The target was an SCP2 domain-containing protein from Actinomycetes, and the sequence used may represent a single domain of it.

Target sequence: MASLEQCRAAAEQLAARLRGDPATDKEPPDPDLIAAARVDRTLSCRLTDLGGFLSARLRDGALENITARAGEPPNPRADIRLAMTGDDLLRLADGSLALAAAMASGRVRVNASFKDLLRLRTLL

Starting minibinder, 90 residues: DEINQNFAAFELFKMIDVKEAIKKAAKQKKKFSKKERKEIAKVFKKALKKRKKYFKEWLEANGEDSEEDAEDFEEFIEEAEELLEELEED

Folding the sequences together gives this model.
């Protein structure tokens, strides 16, 4: 049975995998276009067997500020909301469980907008 | 009902893969006869039709901003359907 700290470390491992190496910054366009193009999303992941959750921030394809806390995610709810066991998070992090397969079998639950769902797929 | 929601989300999650598969087939269309391309497009059309059905179920259960989600889904489908037209063109 995984611990909250193991799950936090697994999430850091996933974050490292998600980091491409974007060497290029865009020229600053219209501020409204910048805001629309730069997706800044909050994530939560309930660890259904541990009574805790992870929080993180998704910015430009990078997962940042990963924290683990006991209890339930607070309001307002995160933009992207995941639920899984701690052990399944570890399996996602080490690659032994594919996210798509976990969603199909109901092991991982994902609640998000349509665009955020597709964004999640392109990152994983 | 809960099972349907999870599977609908999974099917939508996989839409990137469907579109990429169509794009790949369209880029490689010279490897296929016109008859083969028509059969391949038929499979993809069924896949898109299935996702349109799952999107309706997903939106009823999960619509956070149903108007924006519907617009985004429609744009995605239109792009995929354009790629299917390219696949079938001589």
């Amino acid at each position: 049975m995984a611990s909250l700290e193991q799950c936090r470390a697994a999430a850091e491992q996933l974050a490292a995998r998600l980091r491409g190496d974007p060497a290029t910054d865009k020229e600053p366009p219209d501020p409204d276009l910048i805001a629309a193009a730069r997706v800044d999303r909050t994530l939560s992941c309930r660890l259904t067997d541990l009574g805790g959750f992870l929080s993180a921030r998704l910015r430009d394809g990078a997962l940042e500020n990963i924290t683990a806390r006991a209890g339930e995610p607070p309001n307002p709810r995160a933009d992207i909301r995941l639920a899984m066991t701690g052990d399944d998070l570890l399996r996602l992090a080490d690659g032994s469980l594919a996210l798509a397969a976990a969603m199909a079998s109901g092991r991982v639950r994902v609640n998000a907008s349509f665009k955020d769902l597709l964004r999640l797929r392109t990152l994983l | 009902d809960e099972i349907n929601q999870n599977f609908a989300a999974f099917e939508l999650f996989k839409m990137i893969d469907v579109k990429e598969a169509i794009k790949k087939a369209a880029k490689q269309k010279k490897k296929f006869s016109k008859k083969e391309r028509k059969e391949i497009a038929k499979v993809f059309k069924k896949a898109l039709k299935k996702r349109k059905k799952y999107f309706k179920e997903w939106l009823e259960a999960n619509g956070e901003d149903s108007e924006e989600d519907a617009e985004d889904f429609e744009e995605f489908i239109e792009e995929a359907e354009e790629l299917l037209e390219e696949l079938e063109e001589d």

The site on the target was largely helical. It combined nonpolar residues, including L99, A100, M103, A104, F114, L117 and L118, with the basic residues R77, R81, K115 and R121 and an acidic loop spanning E27 to L33. All structures and binding effects described here were computed and would need confirmation by experiment. Each variant was made from, and compared with, the best design up to that point, called the parent sequence.

## Variant 1: A9→M and F10→I

When A9→M and F10→I were modeled, the complex was destabilized. In the binder's first helix, M9 packed against target M103, V110 and L117, which alanine had only grazed, while I10 kept the phenylalanine's contacts with target A100, M103 and A104. Binder I16 gained target L33, and binder L12 lost target F114. The longer methionine may have crowded the interface, but its effect was not isolated. The starting design remained the parent sequence.

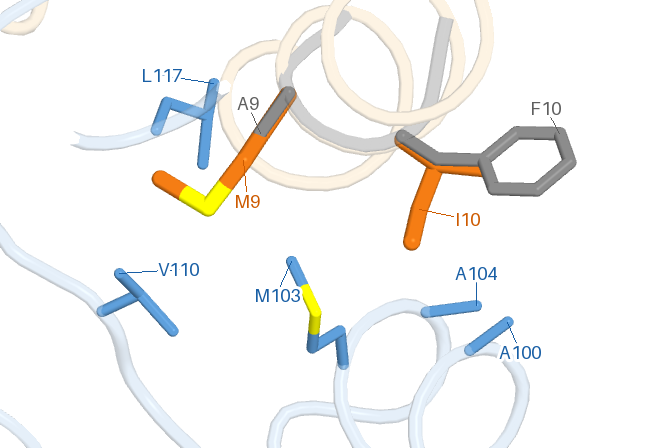
A9→M and F10→I are shown near target A100, M103, A104, V110 and L117, with the old binder laid onto the new pose, old side chains gray, new ones orange and target residues blue. Here and below, any dashes link polar atoms that lie close in one sampled model; the text follows the consensus of the predictions, so the two can differ.

## Variant 2: F10→A and K19→Y

Predicted affinity after F10→A and K19→Y was improved. Binder A10 still touched target M103 and A104 but no longer A100. Binder K14 now reached target A100 and left the like charge of target R121, and binder N6 met target A104. The smaller side chain may have let the first helix settle better, despite lost contacts from binder E2 and L12 to target R109 and F114, respectively. Position 19 had no consistent contact with either side chain. Both mutations were carried forward.

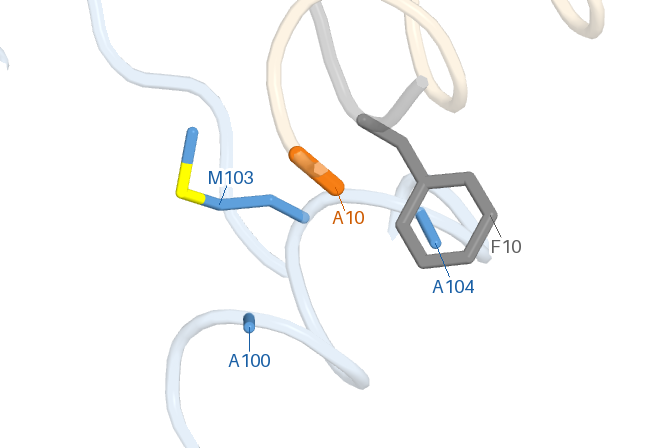
F10→A is shown with target A100, M103 and A104.

## Variant 3: D72→H and E79→P

For D72→H and E79→P, the predicted outcome was a large loss of affinity. In the binder's third helix, D72 had formed a salt bridge with target K115, and E79 had lain near target D30. The variant could not be placed reliably on the target. Loss of the charge pair and distortion of the helix by proline were both plausible causes.

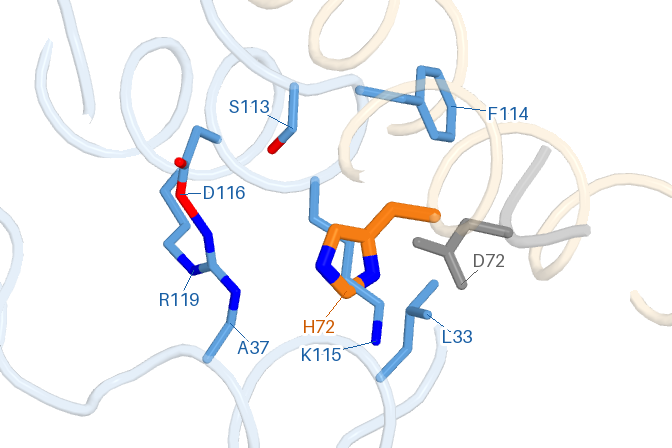
D72→H is laid onto the parent's pose near target S113, F114, K115 and D116.

## Variant 4: D72→Y and E79→G

When D72→Y and E79→G were modeled, the complex was strongly destabilized, and no dependable pose emerged. Tyrosine could not supply the negative charge that had paired with target K115, and glycine tends to loosen helices. Either mutation could have been responsible.

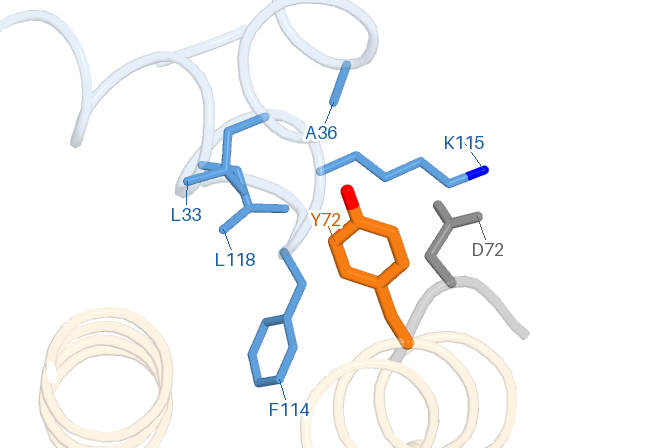
D72→Y is shown with target L33, A36, F114, K115 and L118.

## Variant 5: E64→K and E79→F

Computed affinity after E64→K and E79→F was essentially unchanged. In a binder loop, K64 replaced a salt bridge to target R77 with a positive charge near target R77 and R81. Binder F79 removed a like-charge approach to target D30 and rested against target D32 and L33. An electrostatic penalty and a packing gain may have canceled, and neither mutation was kept.

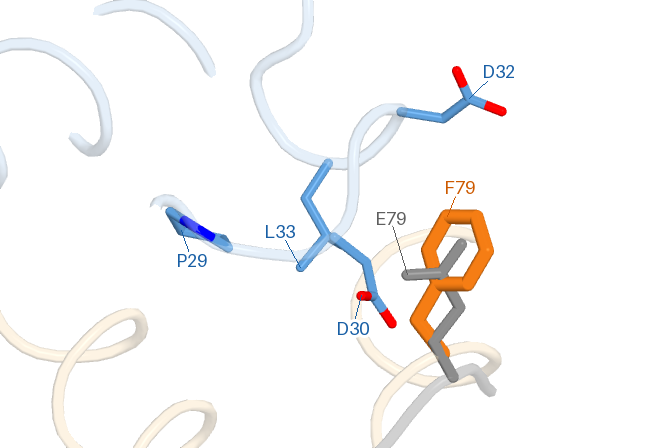
E79→F is shown with target P29, D30, D32 and L33.

## Variant 6: F13→W and N62→S

For F13→W and N62→S, a large loss of affinity was predicted. Binder F13 had sat among target L99, A100, M103, L120 and R121. Tryptophan lost A100 and L120 and reached target L124, while binder N6 and K14 lost their packing. The larger ring probably displaced the first helix, although the loop mutation also removed a marginal contact with target N111.

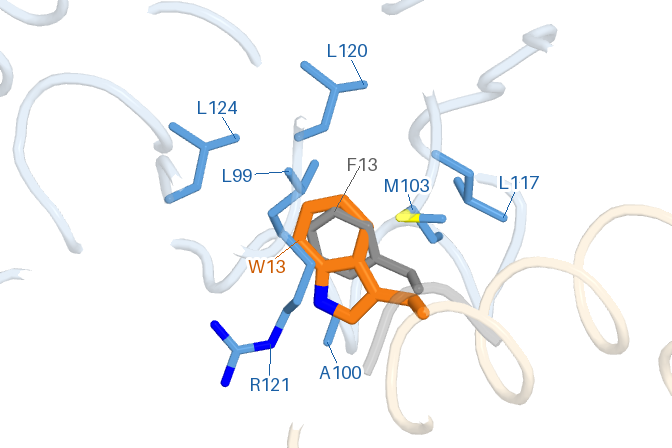
F13→W is shown with target L99, A100, M103, L120, R121 and L124.

## Variant 7: F13→R and F76→S

When F13→R and F76→S were modeled, the complex was greatly destabilized. With no trustworthy pose, the explanation rested on the parent's contacts. Arginine would bring a charge into a mostly nonpolar pocket beside target R121, and serine removed the third-helix ring that had covered target L33, F114 and L118.

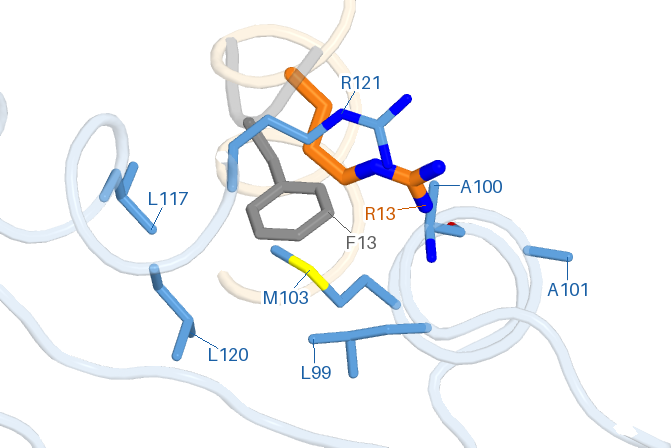
F13→R is laid onto the parent's pose among target L99, M103, L117, L120 and R121.

## Variant 8: M15→L and E20→Q

Predicted affinity after M15→L and E20→Q was about the same. In the first helix, leucine preserved methionine's nonpolar contact with target F114, and glutamine gave up only glancing contacts with target E27 and P29. Binder D72 also came against target F114. These conservative mutations appeared tolerated but were not retained.

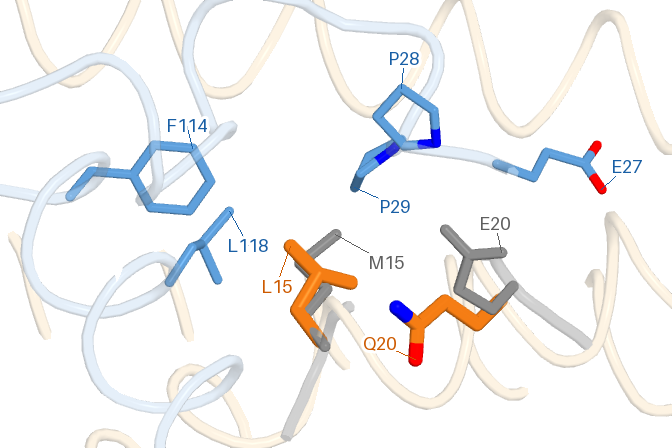
M15→L and E20→Q are shown with target E27, P28, P29, F114 and L118.

## Variant 9: L12→R and E20→L

For L12→R and E20→L, the computed outcome was a large loss of affinity, and the binder's placement was uncertain. Binder L12 had only brushed target L117 and L118, but a charge in those nonpolar surroundings could still be costly. Position 20 was more peripheral, making arginine the likelier, though unproven, cause.

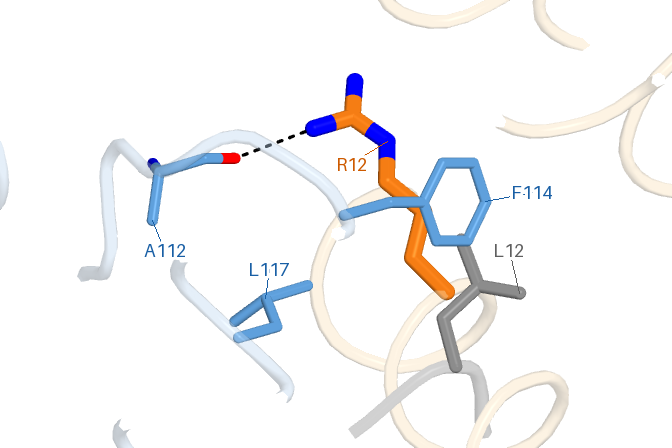
L12→R is shown with target A112, F114 and L117.

## Variant 10: Y19→K and A61→H

When Y19→K and A61→H were modeled, the complex was essentially unaffected. Neither position 19 nor position 61, in the second helix, engaged the target consistently before or after, although binder N6 gained target G106. Restoring lysine at no apparent cost suggested that F10→A had driven the gain in variant 2. The parent sequence kept Y19 and A61.

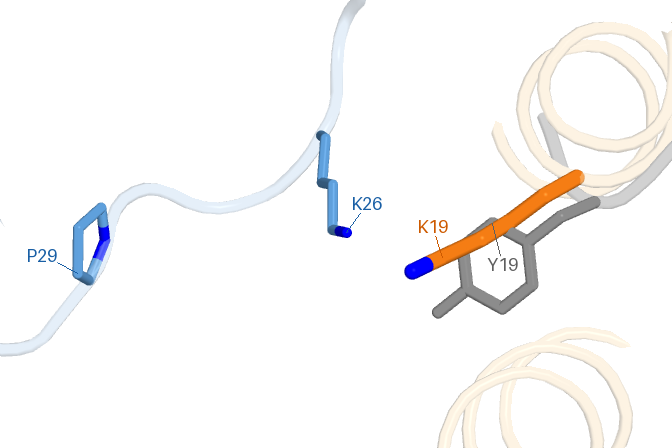
Y19→K is shown with target K26 and P29.

## Variant 11: F13→E and F73→E

Expected affinity after F13→E and F73→E was sharply reduced, and no reliable pose was found. Binder F13 had filled the pocket around target M103, and binder F73 had met target F114 from the third helix. Carboxylates are costly to withdraw from water and probably suited neither nonpolar surface.

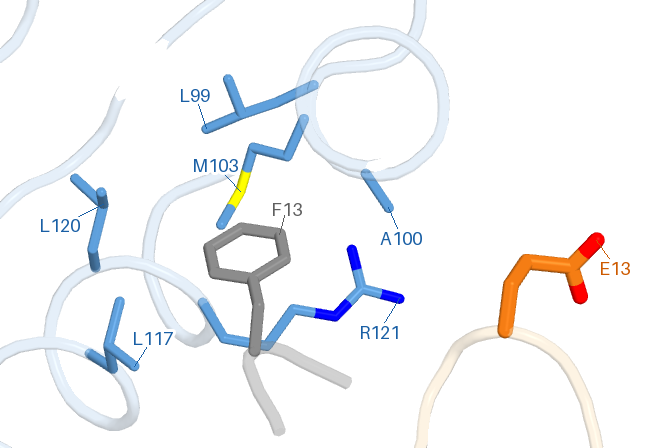
F13→E is laid onto the parent's pose among target L99, A100, M103, L117, L120 and R121.

## Variant 12: D17→E and F76→S

For D17→E and F76→S, a large loss of affinity was predicted, with the binding geometry unresolved. Glutamate kept the charge that binder D17 had paired with target R121, although its extra length might have disturbed that pairing. Loss of the binder F76 ring from target L33, F114 and L118 seemed the more probable cause.

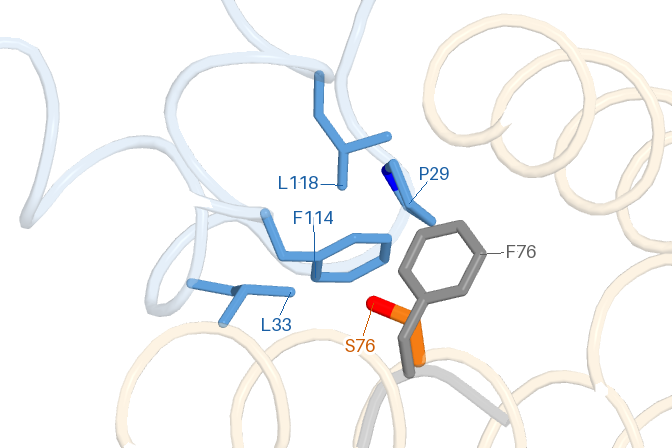
F76→S is laid onto the parent's pose near target P29, L33, F114 and L118.

## Variant 13: E20→R and D69→P

When E20→R and D69→P were modeled, the complex was severely destabilized and had no well-defined pose. Binder D69, in the third helix, had contacted target S113 and F114 and hydrogen-bonded to the F114 backbone. Proline's side chain could not make that bond and may have distorted the helix. A contribution from the peripheral arginine could not be excluded.

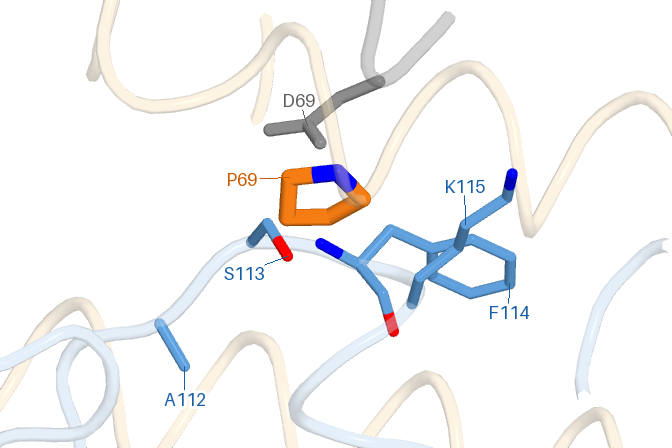
D69→P is laid onto the parent's pose near target A112, S113, F114 and K115.

## Variant 14: F7→Y and D69→Y

Predicted affinity after F7→Y and D69→Y was greatly reduced, and the variant could not be positioned with confidence. Binder F7, in the first helix, had scarcely reached target A104. A bulky ring at position 69 was unlikely to reproduce the short aspartate's hydrogen bond to the target backbone, an inference consistent with variant 13.

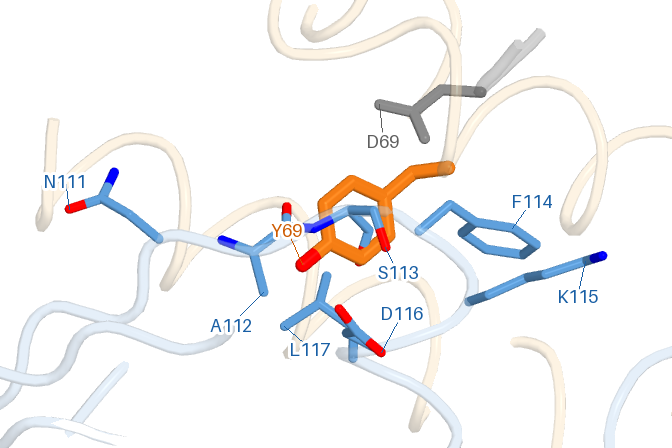
D69→Y is shown with target residues N111 through L117.

## Variant 15: D72→A and F76→L

For D72→A and F76→L, the predicted outcome was a large loss of affinity, without a credible pose. Both replacements suit helices, so lost interactions seemed a better explanation than a damaged backbone. Alanine could not pair with target K115, and leucine offered target F114 and L118 less surface than phenylalanine had. Their separate effects remained unknown.

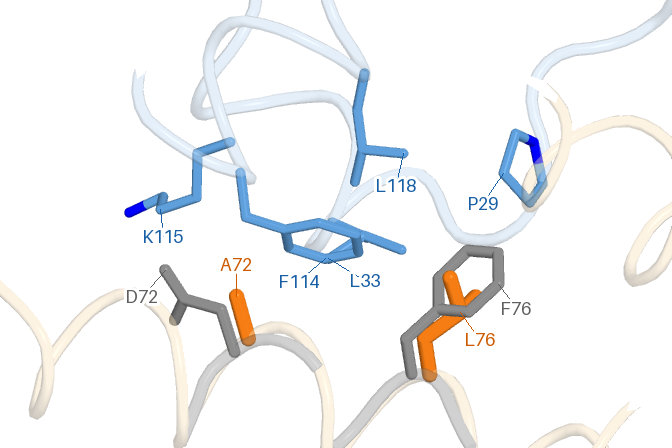
D72→A and F76→L are shown with target P29, L33, F114, K115 and L118.

## Variant 16: M15→A and E20→T

When M15→A and E20→T were modeled, the complex was stabilized. Binder A15 gave up methionine's contact with target F114 and only grazed target L118, while binder T20 had no persistent partner. Binder L12 now packed against target F114, and binder E79 against target D32. Shortening position 15 may have made room for L12, as the leucine in variant 8 had not, although a role for threonine remained possible. Both mutations were kept.

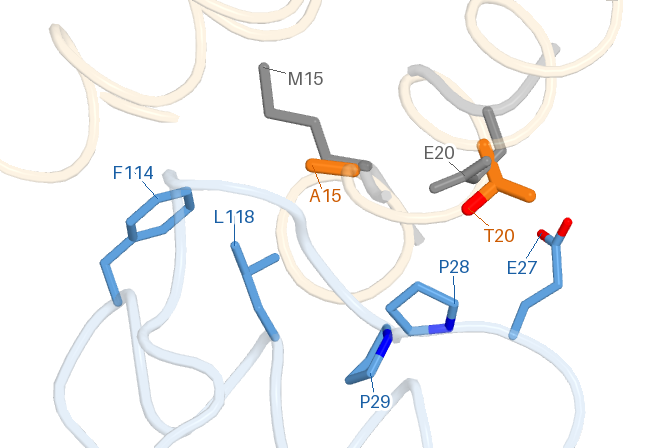
M15→A and E20→T are shown with target E27, P28, P29, F114 and L118.

## Final design and target preferences

The best design was variant 16, which carried F10→A, M15→A, K19→Y and E20→T and was predicted to bind far better than the starting design.

Final sequence: DEINQNFAAAELFKAIDVYTAIKKAAKQKKKFSKKERKEIAKVFKKALKKRKKYFKEWLEANGEDSEEDAEDFEEFIEEAEELLEELEED

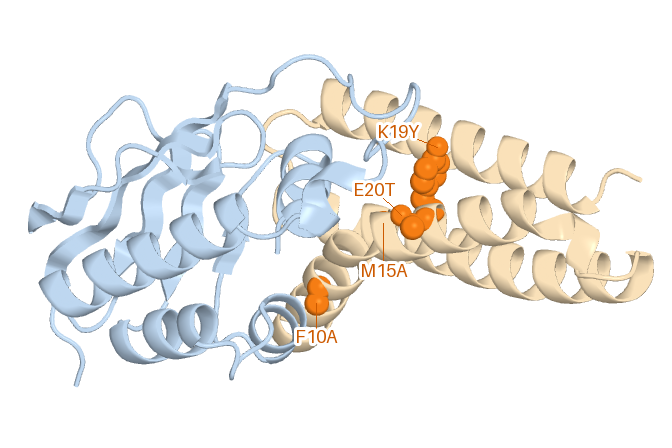
The final complex is shown with the target pale blue, the binder pale orange and side chains that differ from the start as orange spheres.

The predictions favored a nonpolar core, with binder F13 in the pocket formed by target L99, A100, M103, L117, L120 and R121, and binder L12, W58, F73 and F76 around target F114. Acidic binder residues bordered this core: D69 bonded to the target F114 backbone, D72 paired with target K115, D17 with target R121, and E64 with target R77 and R81. Small side chains were favored at binder positions 10 and 15, whereas position 19 appeared tolerant.

The predictions disfavored charge at binder positions 12, 13 and 73, a larger ring at 13, smaller residues at 76, replacement of D69 or D72, and proline or glycine in the third helix. Because every variant carried two mutations, these single-position preferences remained inferences.